The binder covered a mixed surface on a DUF4174 domain-containing protein from Vibrio: helices bearing leucine, valine and glutamine side chains, an arginine on a strand, and a proline-containing loop. All structures were predicted, and every verdict on binding was computed from their interfaces rather than measured.

Target sequence: MKHIILFLLISVFTLPSWADNLLLFINSDDQLQQQQVNVFNHLLFEEKIRGYETVYIIDLAQEQRPFRGEAEYIHDDQGFYSAKYLPTQTPQVMVVGRQGVRQSYRLTDFLGHYLPPSAKEFP

Starting minibinder, 72 residues: SEFAERVKKYYEEDLKNEDYPDLVLGLILLLLEDGDEESVELAEEIFEEYKERYPDRSGEGLAEKMKKKKKN

Computed backbone of the complex, before any changes:
């Protein structure tokens, strides 16, 4: 009996999702945001942004726009994702785990971690 | 700032001698959103180079945003 309980507890602890989802909220009615997203898309294509289970681009624009890239595109015309995650700005990045939003960033701050290190960081 | 230095390195090493106008424009806009004095100055410098390399591309929305940041 005790060994069965311990085995079940170990099994529960061996199911951590180490792959969070990445959500990028944008408004593609703003042409300037379309250009900012190009940097995100390029870093994702180069696999510099990696380690997430699924990467979503959630577009809050009134009209759906063509999308090319590695991320899963969602046109949030019904407001479901906005109501669930409550983004406060666009573009905004959220790291989402099983318990909800773990971290939230302006796109600028998020991307700064994935650009090449500056010369000051190397001797 | 750290963000400006990272963008400058990425641009100079990976983009300046390549043909990625949409990516360069995206970096300019990210620098303006960052808003730090170094970032805005770098955005202006890269935008002048962008206009010389890509004179047929539209930059009117970006030019207006650059003017707004300059006044702040």
């Amino acid at each position: 009996m005790k060994h069965i309980i311990l085995f079940l507890l170990i099994s529960v602890f061996t199911l951590p999702s180490w792959a969070d989802n990445l959500l990028l909220f944008i408004n593609s009615d703003d042409q300037l945001q379309q250009q900012q997203v190009n940097v995100f898309n390029h870093l994702l294509f180069e696999e510099k942004i990696r380690g997430y289970e699924t990467v979503y681009i959630i577009d809050l624009a009134q009209e759906q726009r063509p999308f090319r890239g590695e991320a899963e595109y969602i046109h949030d015309d019904q407001g479901f994702y906005s109501a669930k995650y409550l983004p406060t700005q666009t573009p905004q990045v959220m790291v989402v785990g099983r318990q909800g939003v773990r971290q939230s960033y302006r796109l600028t701050d998020f991307l700064g971690h994935y650009l090449p290190p500056s010369a000051k960081e190397f001797p | 700032s750290e963000f400006a230095e990272r963008v400058k390195k990425y641009y100079e090493e990976d983009l300046k001698n390549e043909d990625y106008p949409d990516l360069v424009l995206g970096l300019i806009l990210l620098l303006l959103e960052d808003g730090d004095e170094e970032s805005v100055e770098l955005a202006e410098e890269i935008f002048e180079e962008y206009k010389e390399r890509y004179p047929d591309r539209s930059g009117e929305g970006l030019a207006e945003k650059m003017k707004k940041k300059k006044k702040n």

At the start, Phe3, Arg6, Lys9 and Tyr10 of binder helix 1 lay along the target from Thr108 to Pro117. Leucines of binder helix 2 covered the target helix from Leu32 to His42.

## Trial 1

In the E2L, Y10N variant, predicted recognition of the target was far poorer than in the starting design. Binder Glu2 had made no stable contact, whereas Tyr10 had rested on target Leu115 and Pro116. Losing the ring may have uncovered that nonpolar patch, but the variant could not be placed reliably, and neither mutation was tested alone.

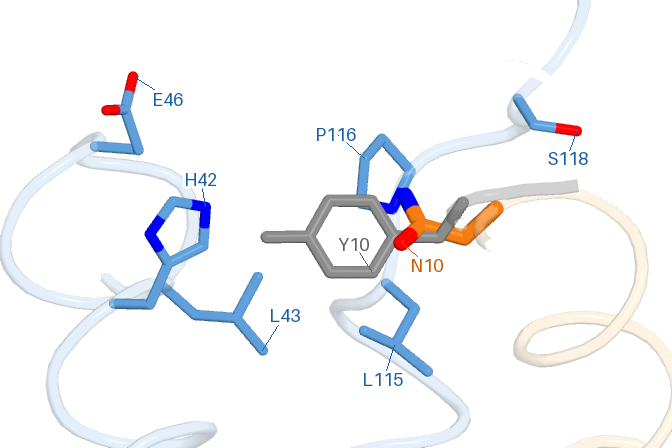
Y10N near target Leu115 and Pro116, with the old side chain gray, the new one orange and target residues blue. These views use one predicted model apiece and draw its polar contacts as dashes; the discussion ignores those that don't recur across predictions.

## Trial 2

R6K and K9I were evaluated together, and the result was a tighter predicted binder than the starting design, making it the current lead. In binder helix 1, Lys6 still lay against target Leu115 but hydrogen-bonded to the backbone of Gly112 instead of Leu115. Ile9 exchanged lysine's hydrogen bond and packing at target Pro117 for packing on Pro116. A nonpolar side chain plausibly suited the proline ring, though either mutation could have supplied the gain.

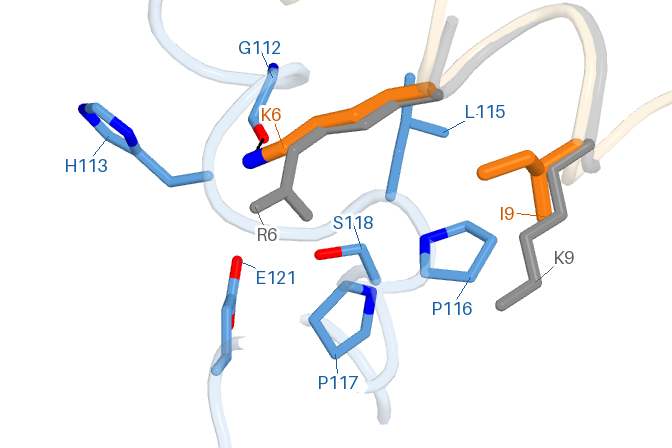
R6K and K9I beside target Gly112, Leu115, Pro116 and Pro117.

## Trial 3

K6N with L27G — predicted call: far worse than the current lead. Binder Lys6 had engaged target Gly112 and Leu115, and Leu27 in helix 2 had covered target Val39. No dependable binding pose emerged. Asparagine's shorter reach, or glycine's missing side chain and poor helix propensity, might have been responsible.

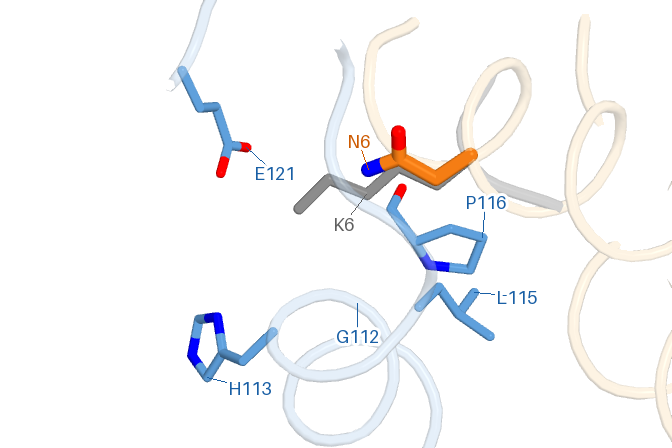
K6N, overlaid on the earlier design's pose, near target Gly112 and Leu115.

## Trial 4

Checked E5D and L29A in silico; the pair looked like a large upgrade and became the current lead. Binder Asp5 formed a salt bridge with target Lys120, where Glu5 in the preceding lead had no lasting contact. Ala29 let go of target Gln35 but kept Leu32 and Gln36. Binder Lys65 also reached target Leu32, while binder Glu33 lost its hydrogen bond to target Gln36. The smaller alanine may have let helix 2 seat better, but its effect was not isolated.

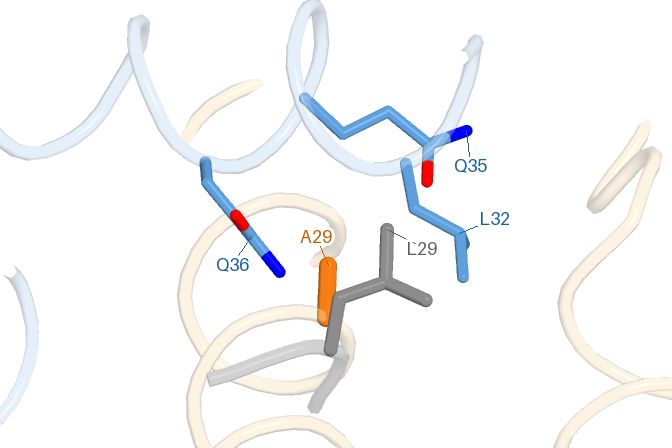
L29A facing target Leu32, Gln35 and Gln36.

## Trial 5

Predicted binding with Y10V and D34E held, and the current lead was kept. Binder Val10 touched target Leu115 and Pro116 as tyrosine had, suggesting that this patch did not require a ring. Glu34 in helix 2 preserved the salt bridge to target Arg106 and added a hydrogen bond to Thr108, perhaps offset by approaching the target's negative Asp109.

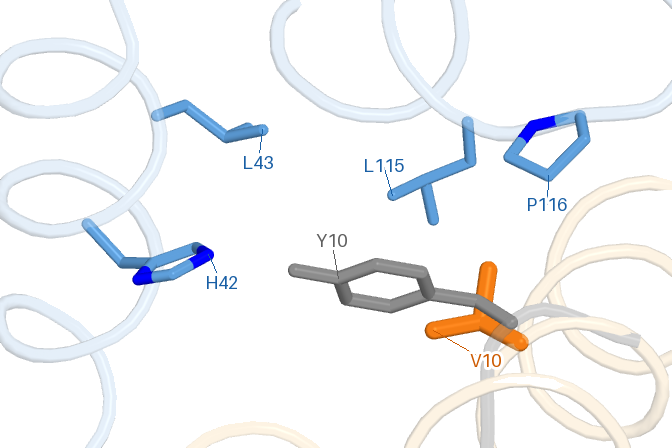
Y10V beside target Leu115 and Pro116.

## Trial 6

In the Y10F, L23T, G26K variant, modelled recognition was far poorer, with no trustworthy pose. Binder Phe10 retained the ring that had met target Leu115 and Pro116. Thr23 shortened the side chain that had covered target Val39 and His42, and Lys26 added bulk where glycine had skimmed target Gln35, Gln36 and Val39. Crowding or lost packing along helix 2 seemed plausible.

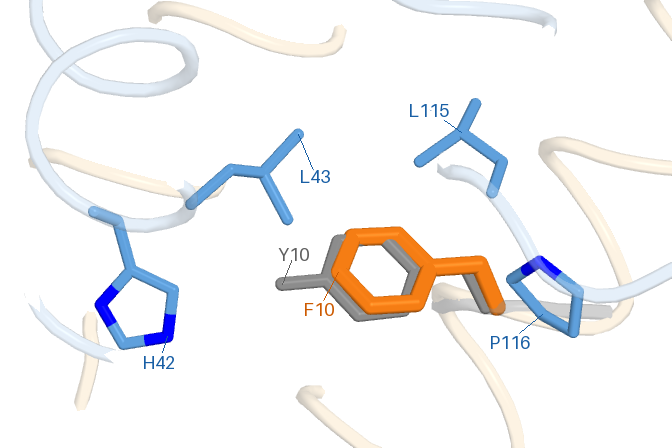
Y10F, superimposed on the earlier design's pose, near target Leu115 and Pro116.

## Trial 7

D5N, V7I, I9L and L62I were evaluated, giving a predicted binder about as tight as the current lead, which stayed. Binder Asn5 lost the salt bridge to target Lys120, and Ile7, like valine, only grazed target Leu115. Leu9 met target Pro116, whereas Ile9 in the lead lay on Ser118. Ile62 in helix 4 made fuller contact with target Leu32 and Gln35. Gains and losses apparently balanced.

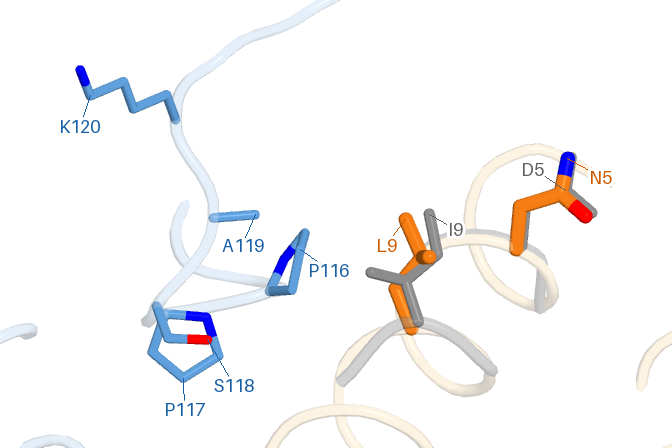
I9L and D5N along the target from Pro116 to Lys120.

## Trial 8

F3M, A29Q and D34L — computed call: far worse. Binder Met3 kept target Gly112 and Leu115 but missed Thr108. Gln29 lost the backbone hydrogen bond to target Gln36, and uncharged Leu34 gave up the salt bridge to target Arg106. Binder Leu30 also left target Leu107, suggesting a general loosening in that region.

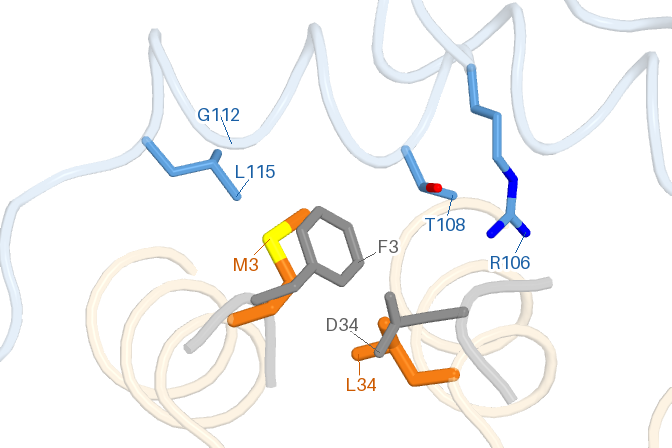
F3M and D34L with target Arg106, Thr108, Gly112 and Leu115.

## Trial 9

Checked E2V, D5E and A29D in silico; they looked like a downgrade. Binder Val2 replaced a like-charge approach to target Glu121 with packing, while Glu5 traded the target Lys120 salt bridge for contact with Ser118. Asp29 still met target Leu32 and Gln36, but binder Lys65 came away from that leucine. A carboxylate beside a nonpolar side chain may have been costly to desolvate.

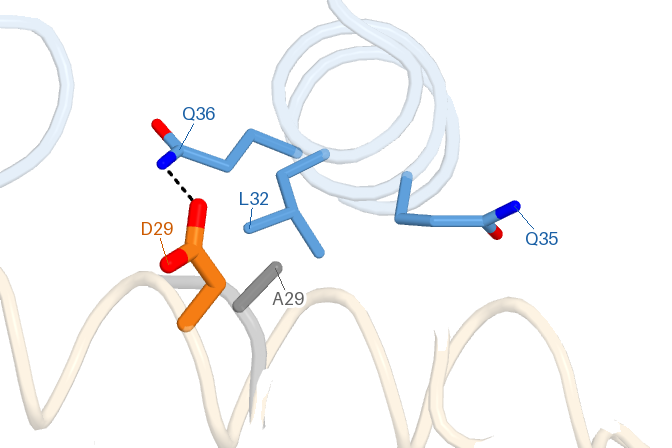
A29D beside target Leu32, Gln35 and Gln36.

## Trial 10

Predicted binding with V7L and I9L worsened. Binder Leu7 pressed on target Leu115, which valine had only brushed, and position 9 shifted from target Ser118 to Pro116. Meanwhile binder Phe3, Leu23 and Leu30 lost target Leu115, Val39 and Thr108, respectively. Since I9L had been tolerated in trial 7, Leu7 may have displaced its neighbours, although the accompanying mutations differed.

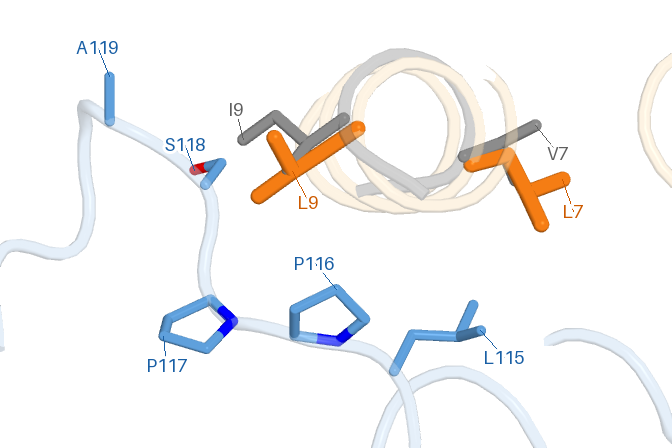
I9L and V7L near target Leu115, Pro116 and Ser118.

## Trial 11

In the F3D, I9L variant, computed recognition was far poorer. Binder Phe3 had spanned target Thr108, Gly112 and Leu115; Asp3 lost that packing and sat near target Asp109. Leu9 scarcely reached the target loop. An uncovered patch combined with charge repulsion offered a likely explanation, though F3D was not tested alone.

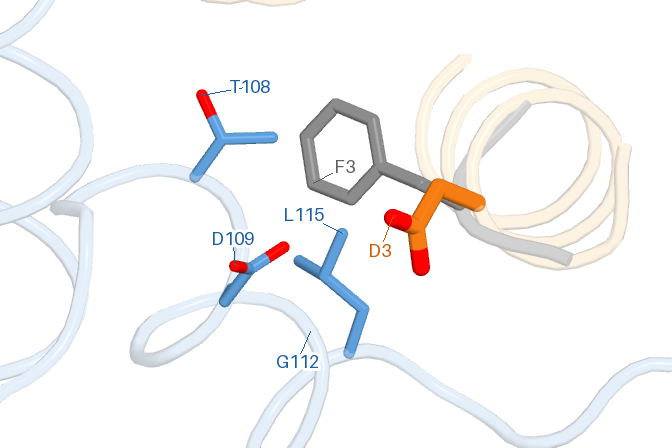
F3D with target Thr108, Asp109, Gly112 and Leu115.

## Trial 12

D5E and K6R were evaluated, and the variant was predicted to bind about as tightly as the current lead, so it was not adopted. Binder positions 5 and 6 lost their salt bridges to target Lys120 and Glu121. Arg6, however, hydrogen-bonded to the backbone of target Leu115 as well as Gly112, and its extra donors may have compensated.

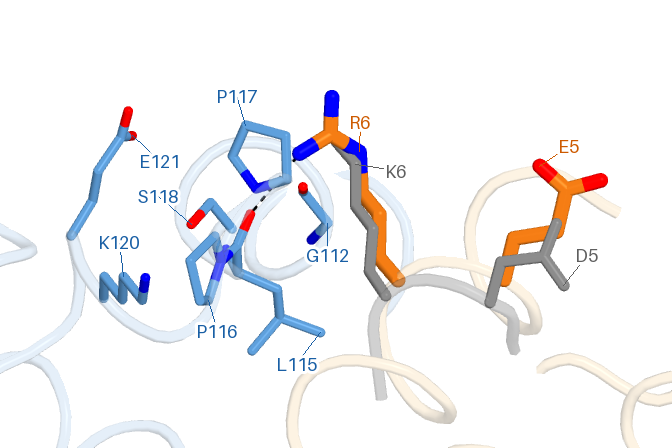
K6R and D5E near target Gly112, Leu115, Lys120 and Glu121.

## Trial 13

D5E with Y20N — predicted call: no real difference, leaving the current lead in place. Binder Glu5 lay against target Ser118 and Lys120 without aspartate's salt bridge. Asn20, in a binder loop, just reached target His42, where tyrosine had made no consistent contact. As in trials 7 and 12, the salt bridge appeared dispensable.

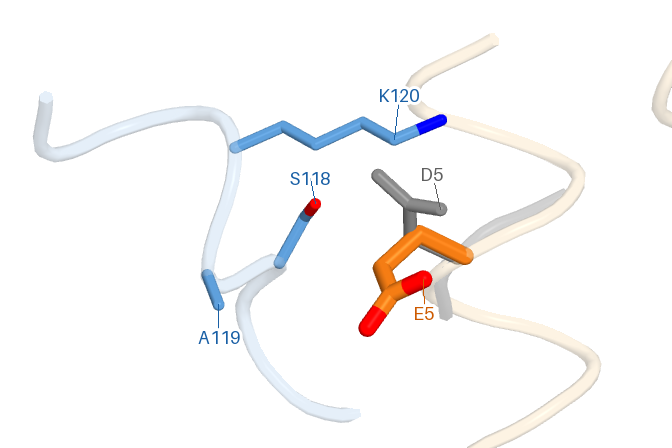
D5E beside target Ser118, Ala119 and Lys120.

## Trial 14

Checked F3H, D5N, L23V and A29G in silico; the set looked like a downgrade. Binder His3 kept only faint contact with target Thr108 and Leu115, as did Gly29 with target Leu32 and Gln36. Asn5 dropped the bridge to target Lys120, while Val23 still covered target Val39 and His42. Thinner packing on both binder helices probably outweighed a new hydrogen bond from binder Tyr10 to target Glu46.

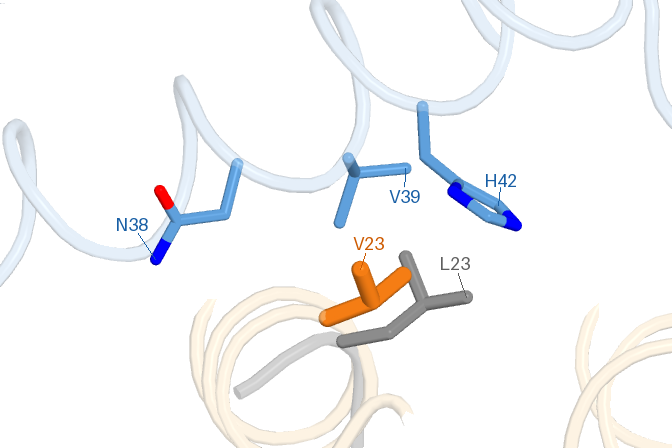
L23V facing target Asn38, Val39 and His42.

## Trial 15

Predicted binding with D34E, D36S, G61V and L62T improved, and all four entered the current lead. In binder helix 4, Val61 settled on target Gln31 and Leu32, where glycine had offered almost nothing; Thr62 remained as marginal as leucine. Glu34 exchanged the target Arg106 salt bridge for packing on Thr108, and binder loop position 36 stayed out of contact. Valine's added nonpolar surface was a plausible but unisolated contributor.

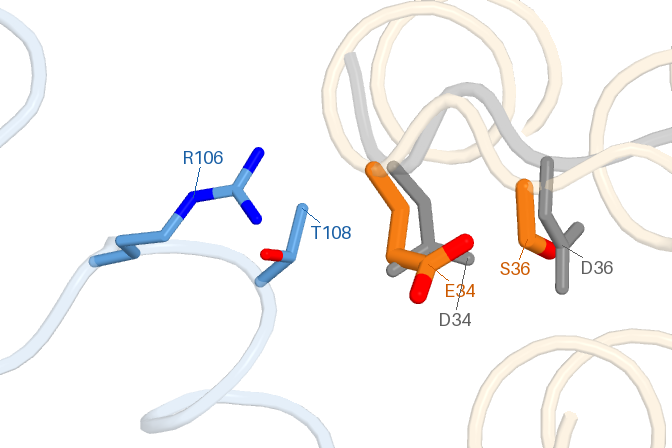
D34E and D36S with target Arg106 and Thr108.

## Trial 16

In the E33A, K68E, K71N variant, predicted recognition was better, and it became the current lead. Binder Ala33 gave up glutamate's packing on target Thr108 and backbone hydrogen bond to Arg106. Positions 68 and 71 in helix 4 had no stable target contact before or after. These local changes did not explain the gain. The binder may have resettled, since its Lys6, Tyr10 and Asp14 gained contacts with target Pro116, Pro117 and Ser118, respectively.

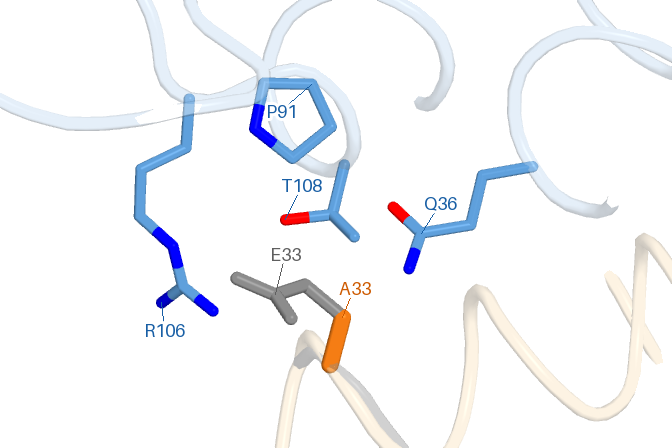
E33A near target Gln36, Arg106 and Thr108.

## Trial 17

F3H and D22A were evaluated, and the result was a looser predicted binder than the current lead. Binder His3 hydrogen-bonded to target Thr108 but lost phenylalanine's packing on Thr108 and Gly112. Ala22, like aspartate, only skirted target Asn38. Binder Tyr10 and Asp14 also released target Pro117 and Ser118. As in trial 14, a smaller, polar ring seemed a poor substitute for phenylalanine.

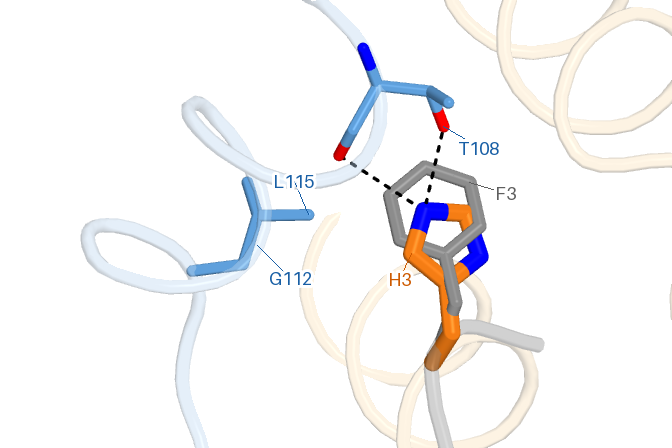
F3H beside target Thr108, Gly112 and Leu115.

## The resulting design

The best design came from trial 16 and was predicted to bind far better than the start, with a confidently modelled interface. It carried E5D, R6K, K9I, L29A, E33A, D34E, D36S, G61V, L62T, K68E and K71N.

Final sequence: SEFADKVKIYYEEDLKNEDYPDLVLGLIALLLAEGSEESVELAEEIFEEYKERYPDRSGEVTAEKMKEKKNN

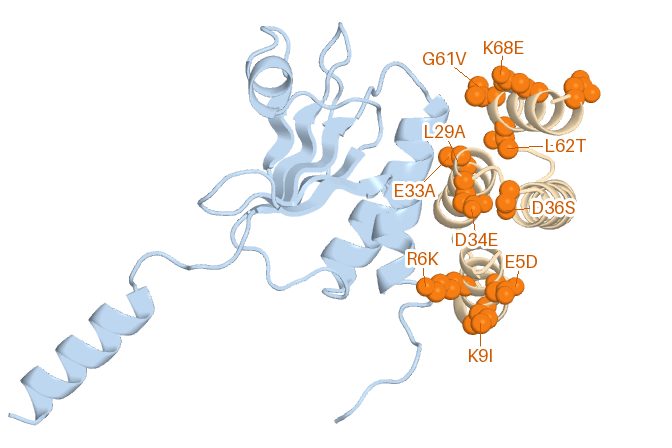
The whole final complex, with the target pale blue, the binder pale orange and side chains that differ from the start as orange spheres.

## What the predictions favored

The predictions favored nonpolar coverage supported by backbone hydrogen bonds, although grouped mutations left each positional preference an inference. On binder helix 1, that meant phenylalanine at position 3 over target Thr108 and Gly112, and a long donor, lysine or arginine, at position 6 reaching the target backbone. Positions 9 and 10 supplied nonpolar surface for the target loop from Leu115 to Pro117, and binder Asp14 hydrogen-bonded to target Ser118.

On binder helix 2, Leu23, Leu27 and Leu30 surrounded target Val39, with the never-mutated Leu30 also reaching target Leu107, Thr108 and Leu111. Alanine was favored at position 29 against target Gln36, and an acidic residue at 34 near target Arg106. From helix 4, Val61 and Lys65 extended coverage over target Leu32.

Mutations to avoid, given the weaker predicted binders that carried them, included aspartate, histidine or methionine at binder position 3, asparagine at 6 or 10, leucine at 7, lysine at 26, glycine at 27, and glutamine, aspartate or glycine at 29. Individual salt bridges appeared easier to spare than well-fitted nonpolar packing.